# Editing a minibinder against an FkbM methyltransferase

The binder covered a surface of loops, exposed strand edges and helical patches on the methyltransferase FkbM domain-containing protein from Candidatus Gottesmanbacteria.

Target sequence: MNYISRFKKNYKNVSYSQCGEDRIILHLLETIGLDKPFYVDIGAYHPFHISNTALLYELGSRGVNVEPNPDVRGLFHKYRSQDINISAGISDSEGVMIYYCFNVSTLNTFSQKEARRNLREGYKLIGKKKIPVTTLKKIIRIYCLGRVPDILFIDIEGSEVKLLNSLKNMKIKPAILCVETAGFSAKGIARKNINLINSITRLGYKLYADTHLNSIFINRSFRK

Starting binder, 63 residues: SEEERDKRQLKRLYGFLDARPPNSPPSFTIYIDLNDRRYRLHVEKIDGRLIVTDIEEVPPDAI

Predicted complex (target, then binder):
Amino acid sequence: MNYISRFKKNYKNVSYSQCGEDRIILHLLETIGLDKPFYVDIGAYHPFHISNTALLYELGSRGVNVEPNPDVRGLFHKYRSQDINISAGISDSEGVMIYYCFNVSTLNTFSQKEARRNLREGYKLIGKKKIPVTTLKKIIRIYCLGRVPDILFIDIEGSEVKLLNSLKNMKIKPAILCVETAGFSAKGIARKNINLINSITRLGYKLYADTHLNSIFINRSFRK
Amino acid sequence: SEEERDKRQLKRLYGFLDARPPNSPPSFTIYIDLNDRRYRLHVEKIDGRLIVTDIEEVPPDAI
């Protein structure tokens, strides 16, 4: 039984993602004939809660998970043991940055602006941590052995344009991008980032699907 | 029709999802391409599950 047939039989209603992104991506993978993709998940958050990659992992795909929160390091070791799990943030340069930690961990951020917004919205800052940061280029060079991932998940507040500039300089780009283009909070869904969507399409991608929170793109140059 | 066939396929693929993440919005809209047409899916969270409550073909640039 191949990957897609096994998925349909054994995982008919399973989803770990926030708005069904993992299921959308699995159907896209079937459509383009890409089996067991290698992924890079920037801002992976948790090995199976609100995870765009947990279902892919269970179905035999592997990749790199980049998550700055040290509190989930042990969980990634336990539940994603066959992935490469990196406790760091992504930025346009290497270094150390202040990571603002909240009583709701989905609100953790490197952005002082976002942290101030969370405080105004009534969330509690429970800590500040100095967390190492690195670049997407270094992640690809060191942990992907220079291989461009088949799927890139981008869930980074305030830095998405700079990461997409590094993609612009790549001769070979990922087949699929899944990018956070709107936020979700107690006040509802934030405004859709149309400029980011347009920037990605100018890199040679087509918008395949949008879950309002995430936009999923297929590389127009991808050959099956 | 091709549209009605597409809508049945979309309901089969996305009509019921296990509600694993606690932070899913209570309702939202999915735009997705199928067979060179774009569809808008309205999704509601009912009893911990994500249910597609409506599907409409929309212009190809809709989001």

The binder's first strand paired with target Asn13, and its second with target Tyr208 and Asp210. The intervening loop lay over target Gln18, Cys19, Ile50 and Phe184, while the binder's helix met target Arg23, Ile24 and His27.

All structures and binding outcomes here were computed, not measured. Each candidate was built on and compared with the baseline, the best design up to that point. Residues belong to the binder unless labelled as the target's.

## 1. Arg12Gly/Phe16Glu

Arg12, in the helix, had no steady target contact, and Phe16, in the first strand, only grazed target Asn13. Predicted affinity fell sharply. The candidate could not be placed on the target with confidence, and the two edits' effects could not be separated.

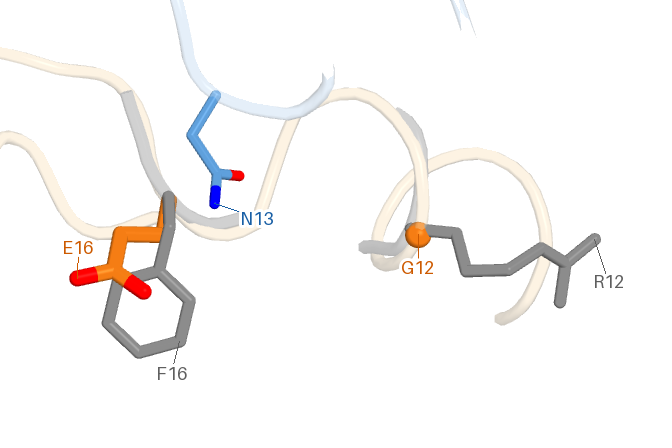
Arg12Gly/Phe16Glu laid onto the earlier pose, with old side chains gray, new ones orange and target Asn13 blue. These views use one predicted model apiece and draw its polar contacts as dashes; the text follows the consensus of the predictions, so the two can differ.

## 2. Arg12Gly

Here the noncontacting Arg12 alone became glycine. The candidate was expected to be a weaker binder. Gly12 made no steady contact either, so its flexibility probably destabilized the helix. The larger loss in candidate 1 suggested an added cost from Phe16Glu.

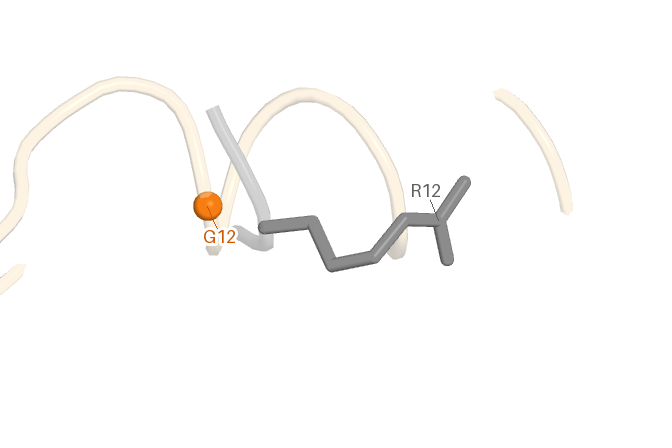
Arg12Gly, with no target residue near enough to draw.

## 3. Asn23Leu

In the loop, Asn23 rested against target Ile50 and made a backbone hydrogen bond to target Gln18. With leucine, predicted affinity rose, and this became the baseline.

Leu23 kept both contacts, and its nonpolar side chain plausibly suited the target's isoleucine better than an amide did. Elsewhere, Asp18 gained a backbone hydrogen bond with target Ser15, while Pro21 lost contact with target Ile50.

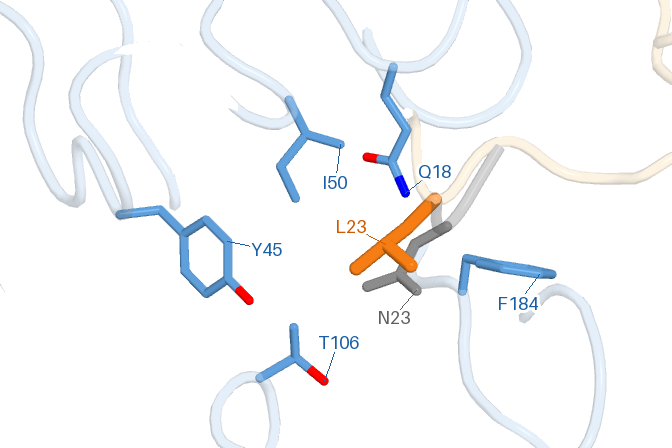
Asn23Leu near target Gln18, Ile50 and Phe184.

## 4. Leu13Phe

Leu13, in the helix, lay against target His27. Enlarging it gave a candidate expected to bind much more weakly. Phe13 touched target Arg23 and His27, and Gln9 and Tyr14 gained hydrogen bonds to that histidine, but Leu50 left target Cys19. The ring may have unsettled the wider fit despite adding local contacts.

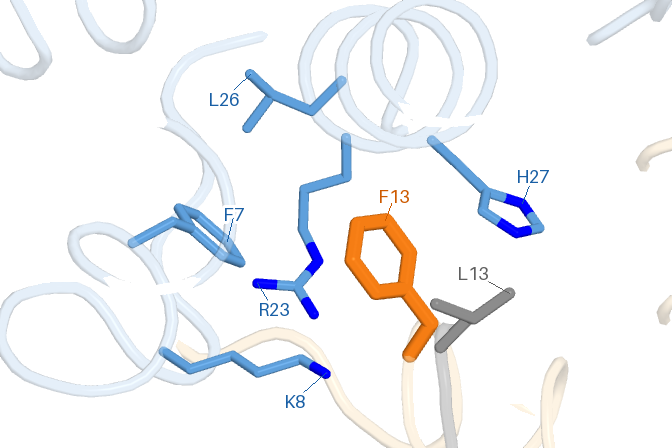
Leu13Phe beside target Arg23, Leu26 and His27.

## 5. Lys11Leu/Pro21Ala

Lys11, in the helix, had no steady target partner, while Pro21, in the loop, touched target His49. This candidate was expected to be a stronger binder, and both edits joined Asn23Leu in the baseline.

Leu11 remained off the target, Ala21 met target Ile50, and Arg20 added packing against target Ser15. Removing proline's backbone constraint may have let the loop settle, although neither edit was tested alone.

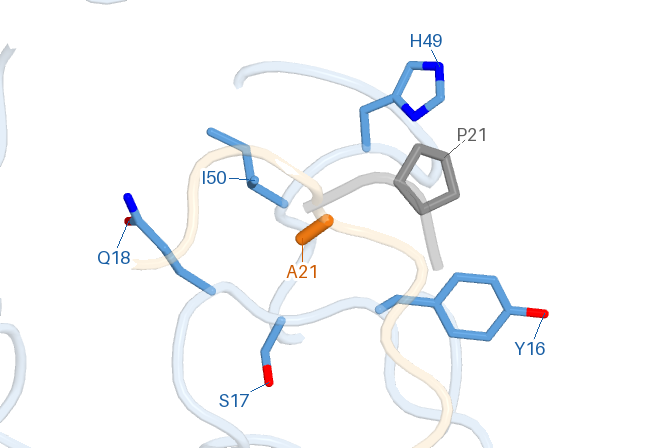
Pro21Ala near target Tyr16, His49 and Ile50.

## 6. Arg12Glu

This edit reversed the charge of Arg12, which still lacked a steady target contact. Predicted affinity was essentially unchanged, and the baseline stayed. Glu12 also found no partner. Since glutamate suits helices far better than glycine, helix stability seemed to matter more here than charge.

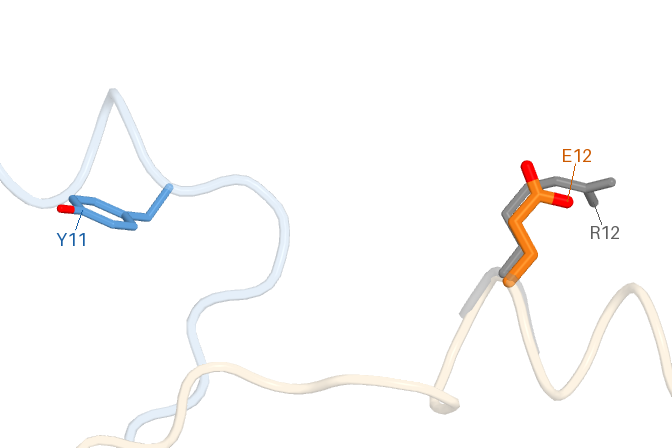
Arg12Glu with target Tyr11.

## 7. Leu13Phe

Leu13, still against target His27, became phenylalanine on the updated baseline. Predicted affinity fell. Phe13 kept that contact, and Gln9 and Tyr14 again hydrogen-bonded to the histidine. These contacts did not explain the loss, though two backgrounds now suggested that leucine fitted better.

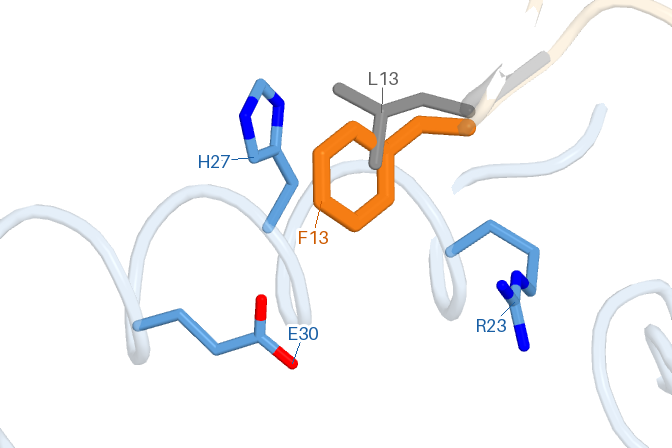
Leu13Phe near target Arg23, His27 and Glu30.

## 8. Leu13Pro/Leu34Phe

Leu13 rested on target His27, which Leu34 in the second strand only brushed. A much weaker binder was predicted. Phe34 reached the histidine, but Pro13 scarcely met the target, and Asp18 lost its backbone bond with target Ser15. Proline lacks the amide hydrogen used in helical bonding and may have distorted the helix and adjoining strand, though Leu34Phe could have contributed.

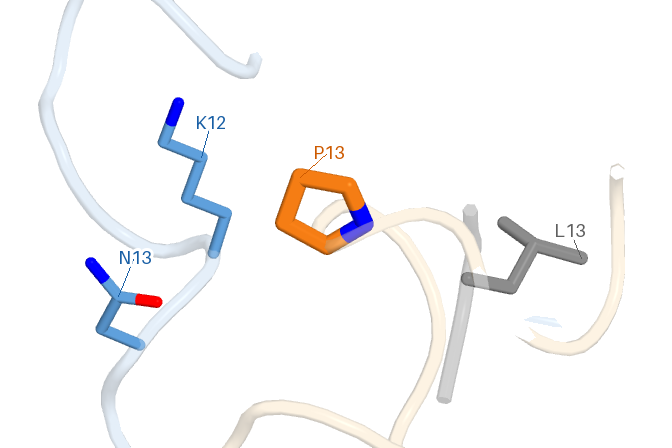
Leu13Pro near target Lys12 and Asn13, with the old binder laid onto the new pose.

## 9. Phe16Leu/Arg38Glu

Phe16 lightly touched target Asn13, and Arg38, in the third strand, hydrogen-bonded to the backbone of target Leu207. Predicted affinity fell steeply.

The binder shifted: Leu16 met target His27, Leu13 and Tyr14 lost their packing, and Glu38 had no steady contact. Glutamate cannot replace arginine as a hydrogen-bond donor, but either edit could have caused the shift.

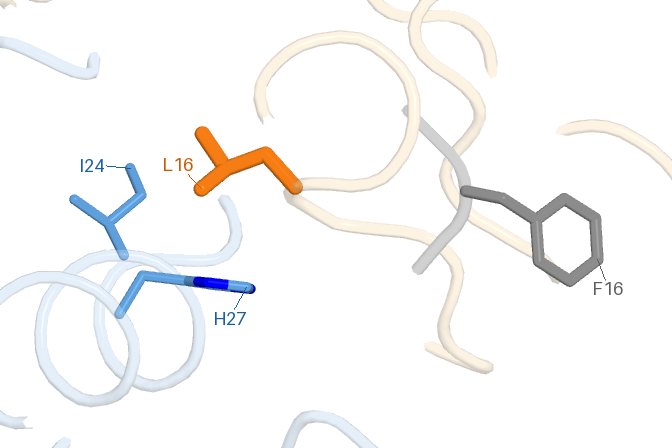
Phe16Leu near target Ile24 and His27, with the old binder laid onto the new pose.

## 10. Ser27Asp/Leu50Val

Ser27, in the second strand, skimmed target Ile189, and Leu50, in the fourth, contacted target Cys19. The pair was expected to bind far more weakly. Neither new residue held a target contact. Valine may have been too short, and aspartate unwelcome near a nonpolar patch, but their shares were unresolved.

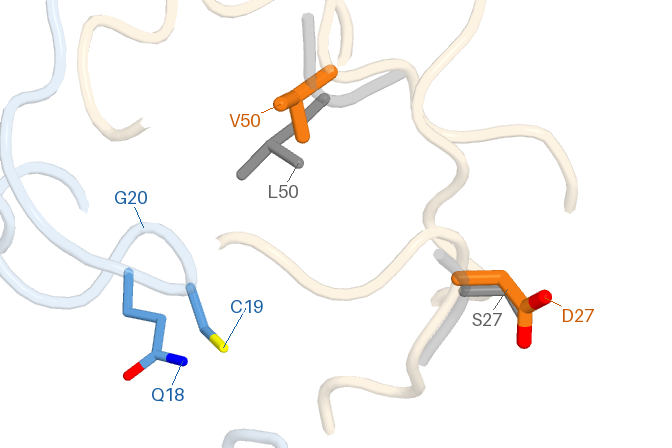
Ser27Asp/Leu50Val with target Gln18, Cys19 and Gly20.

## 11. Leu13Ala/Tyr31Phe

Leu13 touched target His27, while Tyr31, in the second strand, paired through its backbone with target Asp210. Trimming both side chains lowered predicted affinity. Phe31 preserved the pairing, whereas Ala13 lost its contact and Ile63 left target Leu207. Lost packing at position 13 was a plausible cause, though not isolated.

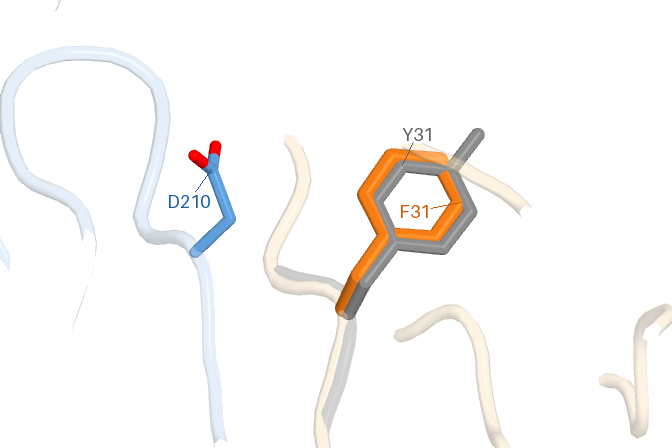
Tyr31Phe beside target Asp210.

## 12. Leu13Phe/Arg38Lys

These edits replaced the leucine against target His27 and the arginine bonded to target Leu207. The fall in predicted affinity was large. Phe13 contacted target Leu26 and His27, but Lys38 made no steady contact. Leu13Phe alone had cost less on this baseline, suggesting that position 38 needed arginine's reach and hydrogen-bonding geometry, beyond its positive charge.

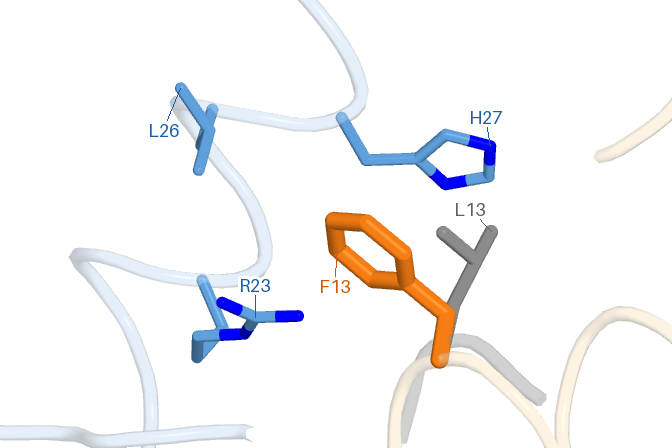
Leu13Phe with target Arg23, Leu26 and His27.

## 13. Ile63Asp

The C-terminal Ile63 nestled among target Ile194, Ile197 and Leu207. With aspartate there, the candidate was expected to be a weaker binder. Asp63 kept none of those contacts, probably because a carboxylate prefers water to a hydrophobic patch.

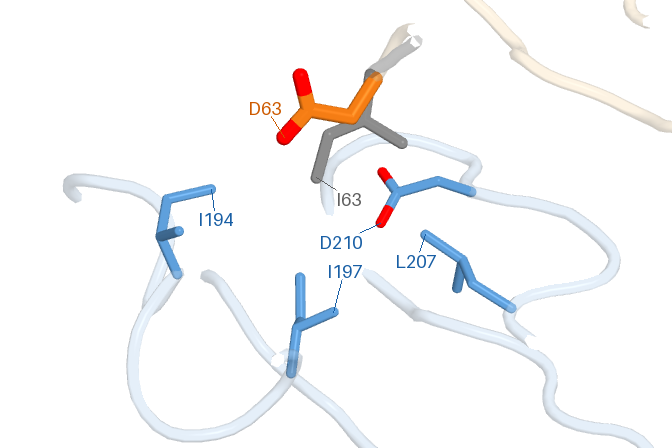
Ile63Asp near target Ile194, Ile197 and Leu207.

## 14. Tyr14Phe/Leu34Tyr

Tyr14, in the helix, lay across target Arg23 and Ile24, and Leu34 grazed target His27. Predicted affinity held about level, so neither edit was kept. Phe14 retained both contacts and added the histidine, which Tyr34 still hardly reached. The ring at position 14 appeared more important than its hydroxyl.

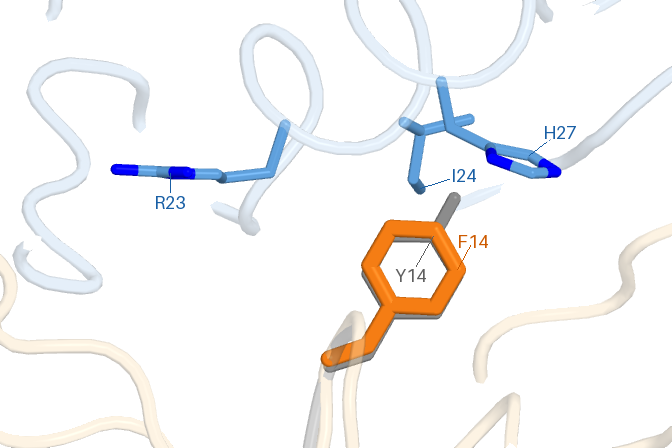
Tyr14Phe beside target Arg23, Ile24 and His27.

## 15. Leu11Val

Leu11 had no steady target contact. Shortening it to valine left predicted affinity much the same, and leucine stayed. Val11 touched target Phe7, while Arg20 lost its packing against target Ser15, changes that may have offset each other.

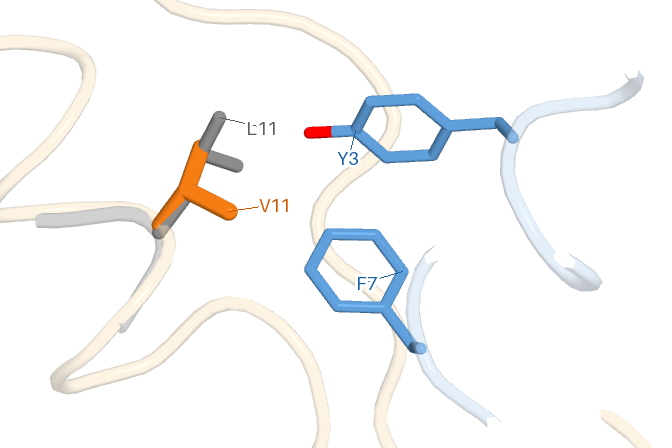
Leu11Val near target Tyr3 and Phe7.

## 16. Ile32Tyr

Ile32, in the second strand, sat among target Ile24, Tyr208 and Ala209. The tyrosine candidate was expected to be a far weaker binder. Tyr32 hydrogen-bonded to target His27 and Tyr208 but lost target Ala209, and Arg20 and Ile63 also lost some packing. The ring was probably too bulky for this site.

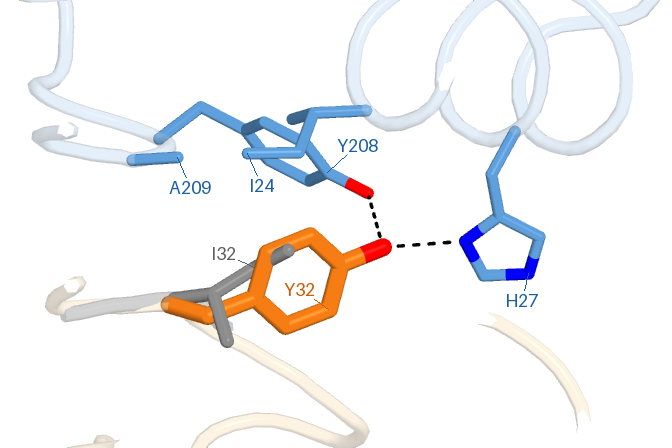
Ile32Tyr among target Ile24, His27, Tyr208 and Ala209.

## The final design and the target's preferences

Candidate 5, carrying Lys11Leu/Pro21Ala/Asn23Leu, was the best overall. Its interface was modelled with confidence, and its predicted affinity was far above that of the starting design.

Final binder: SEEERDKRQLLRLYGFLDARAPLSPPSFTIYIDLNDRRYRLHVEKIDGRLIVTDIEEVPPDAI

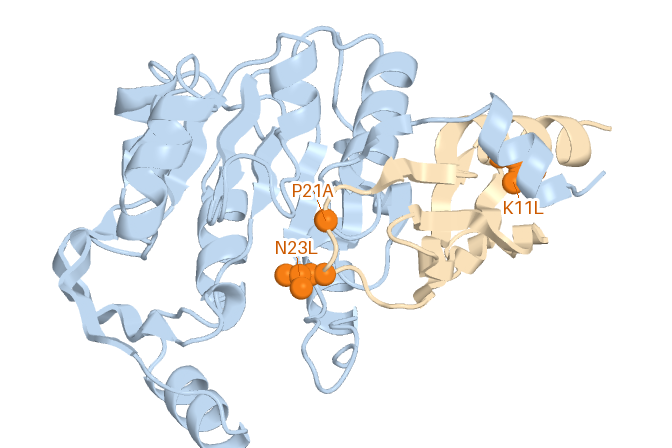
The final complex, with the target pale blue, the binder pale orange and side chains that differ from the start as orange spheres.

The predictions favored backbone pairing on both sides of a largely nonpolar loop. Asp18 and Arg20 paired along target Asn13 to Ser15, and Tyr31 and Asp33 along target Tyr208 to Asp210, with Asp33 also forming a salt bridge to target Lys206. Between them, Ala21 and Leu23 covered target Ile50, and the unedited Pro25 and Pro26 covered target Phe184.

Around this core, they favored well-sized hydrophobic side chains: leucine at 13 against target His27, an aromatic ring at 14, isoleucine at 32 and 63, and probably leucine at 50. Arginine appeared preferable at 38, while position 12 seemed to need only a helix-compatible residue. They disfavored glycine or proline at the helix positions tried, aromatic bulk at 13 or 32, and negative charge at 63. Extra hydrogen bonds did not by themselves raise predicted affinity.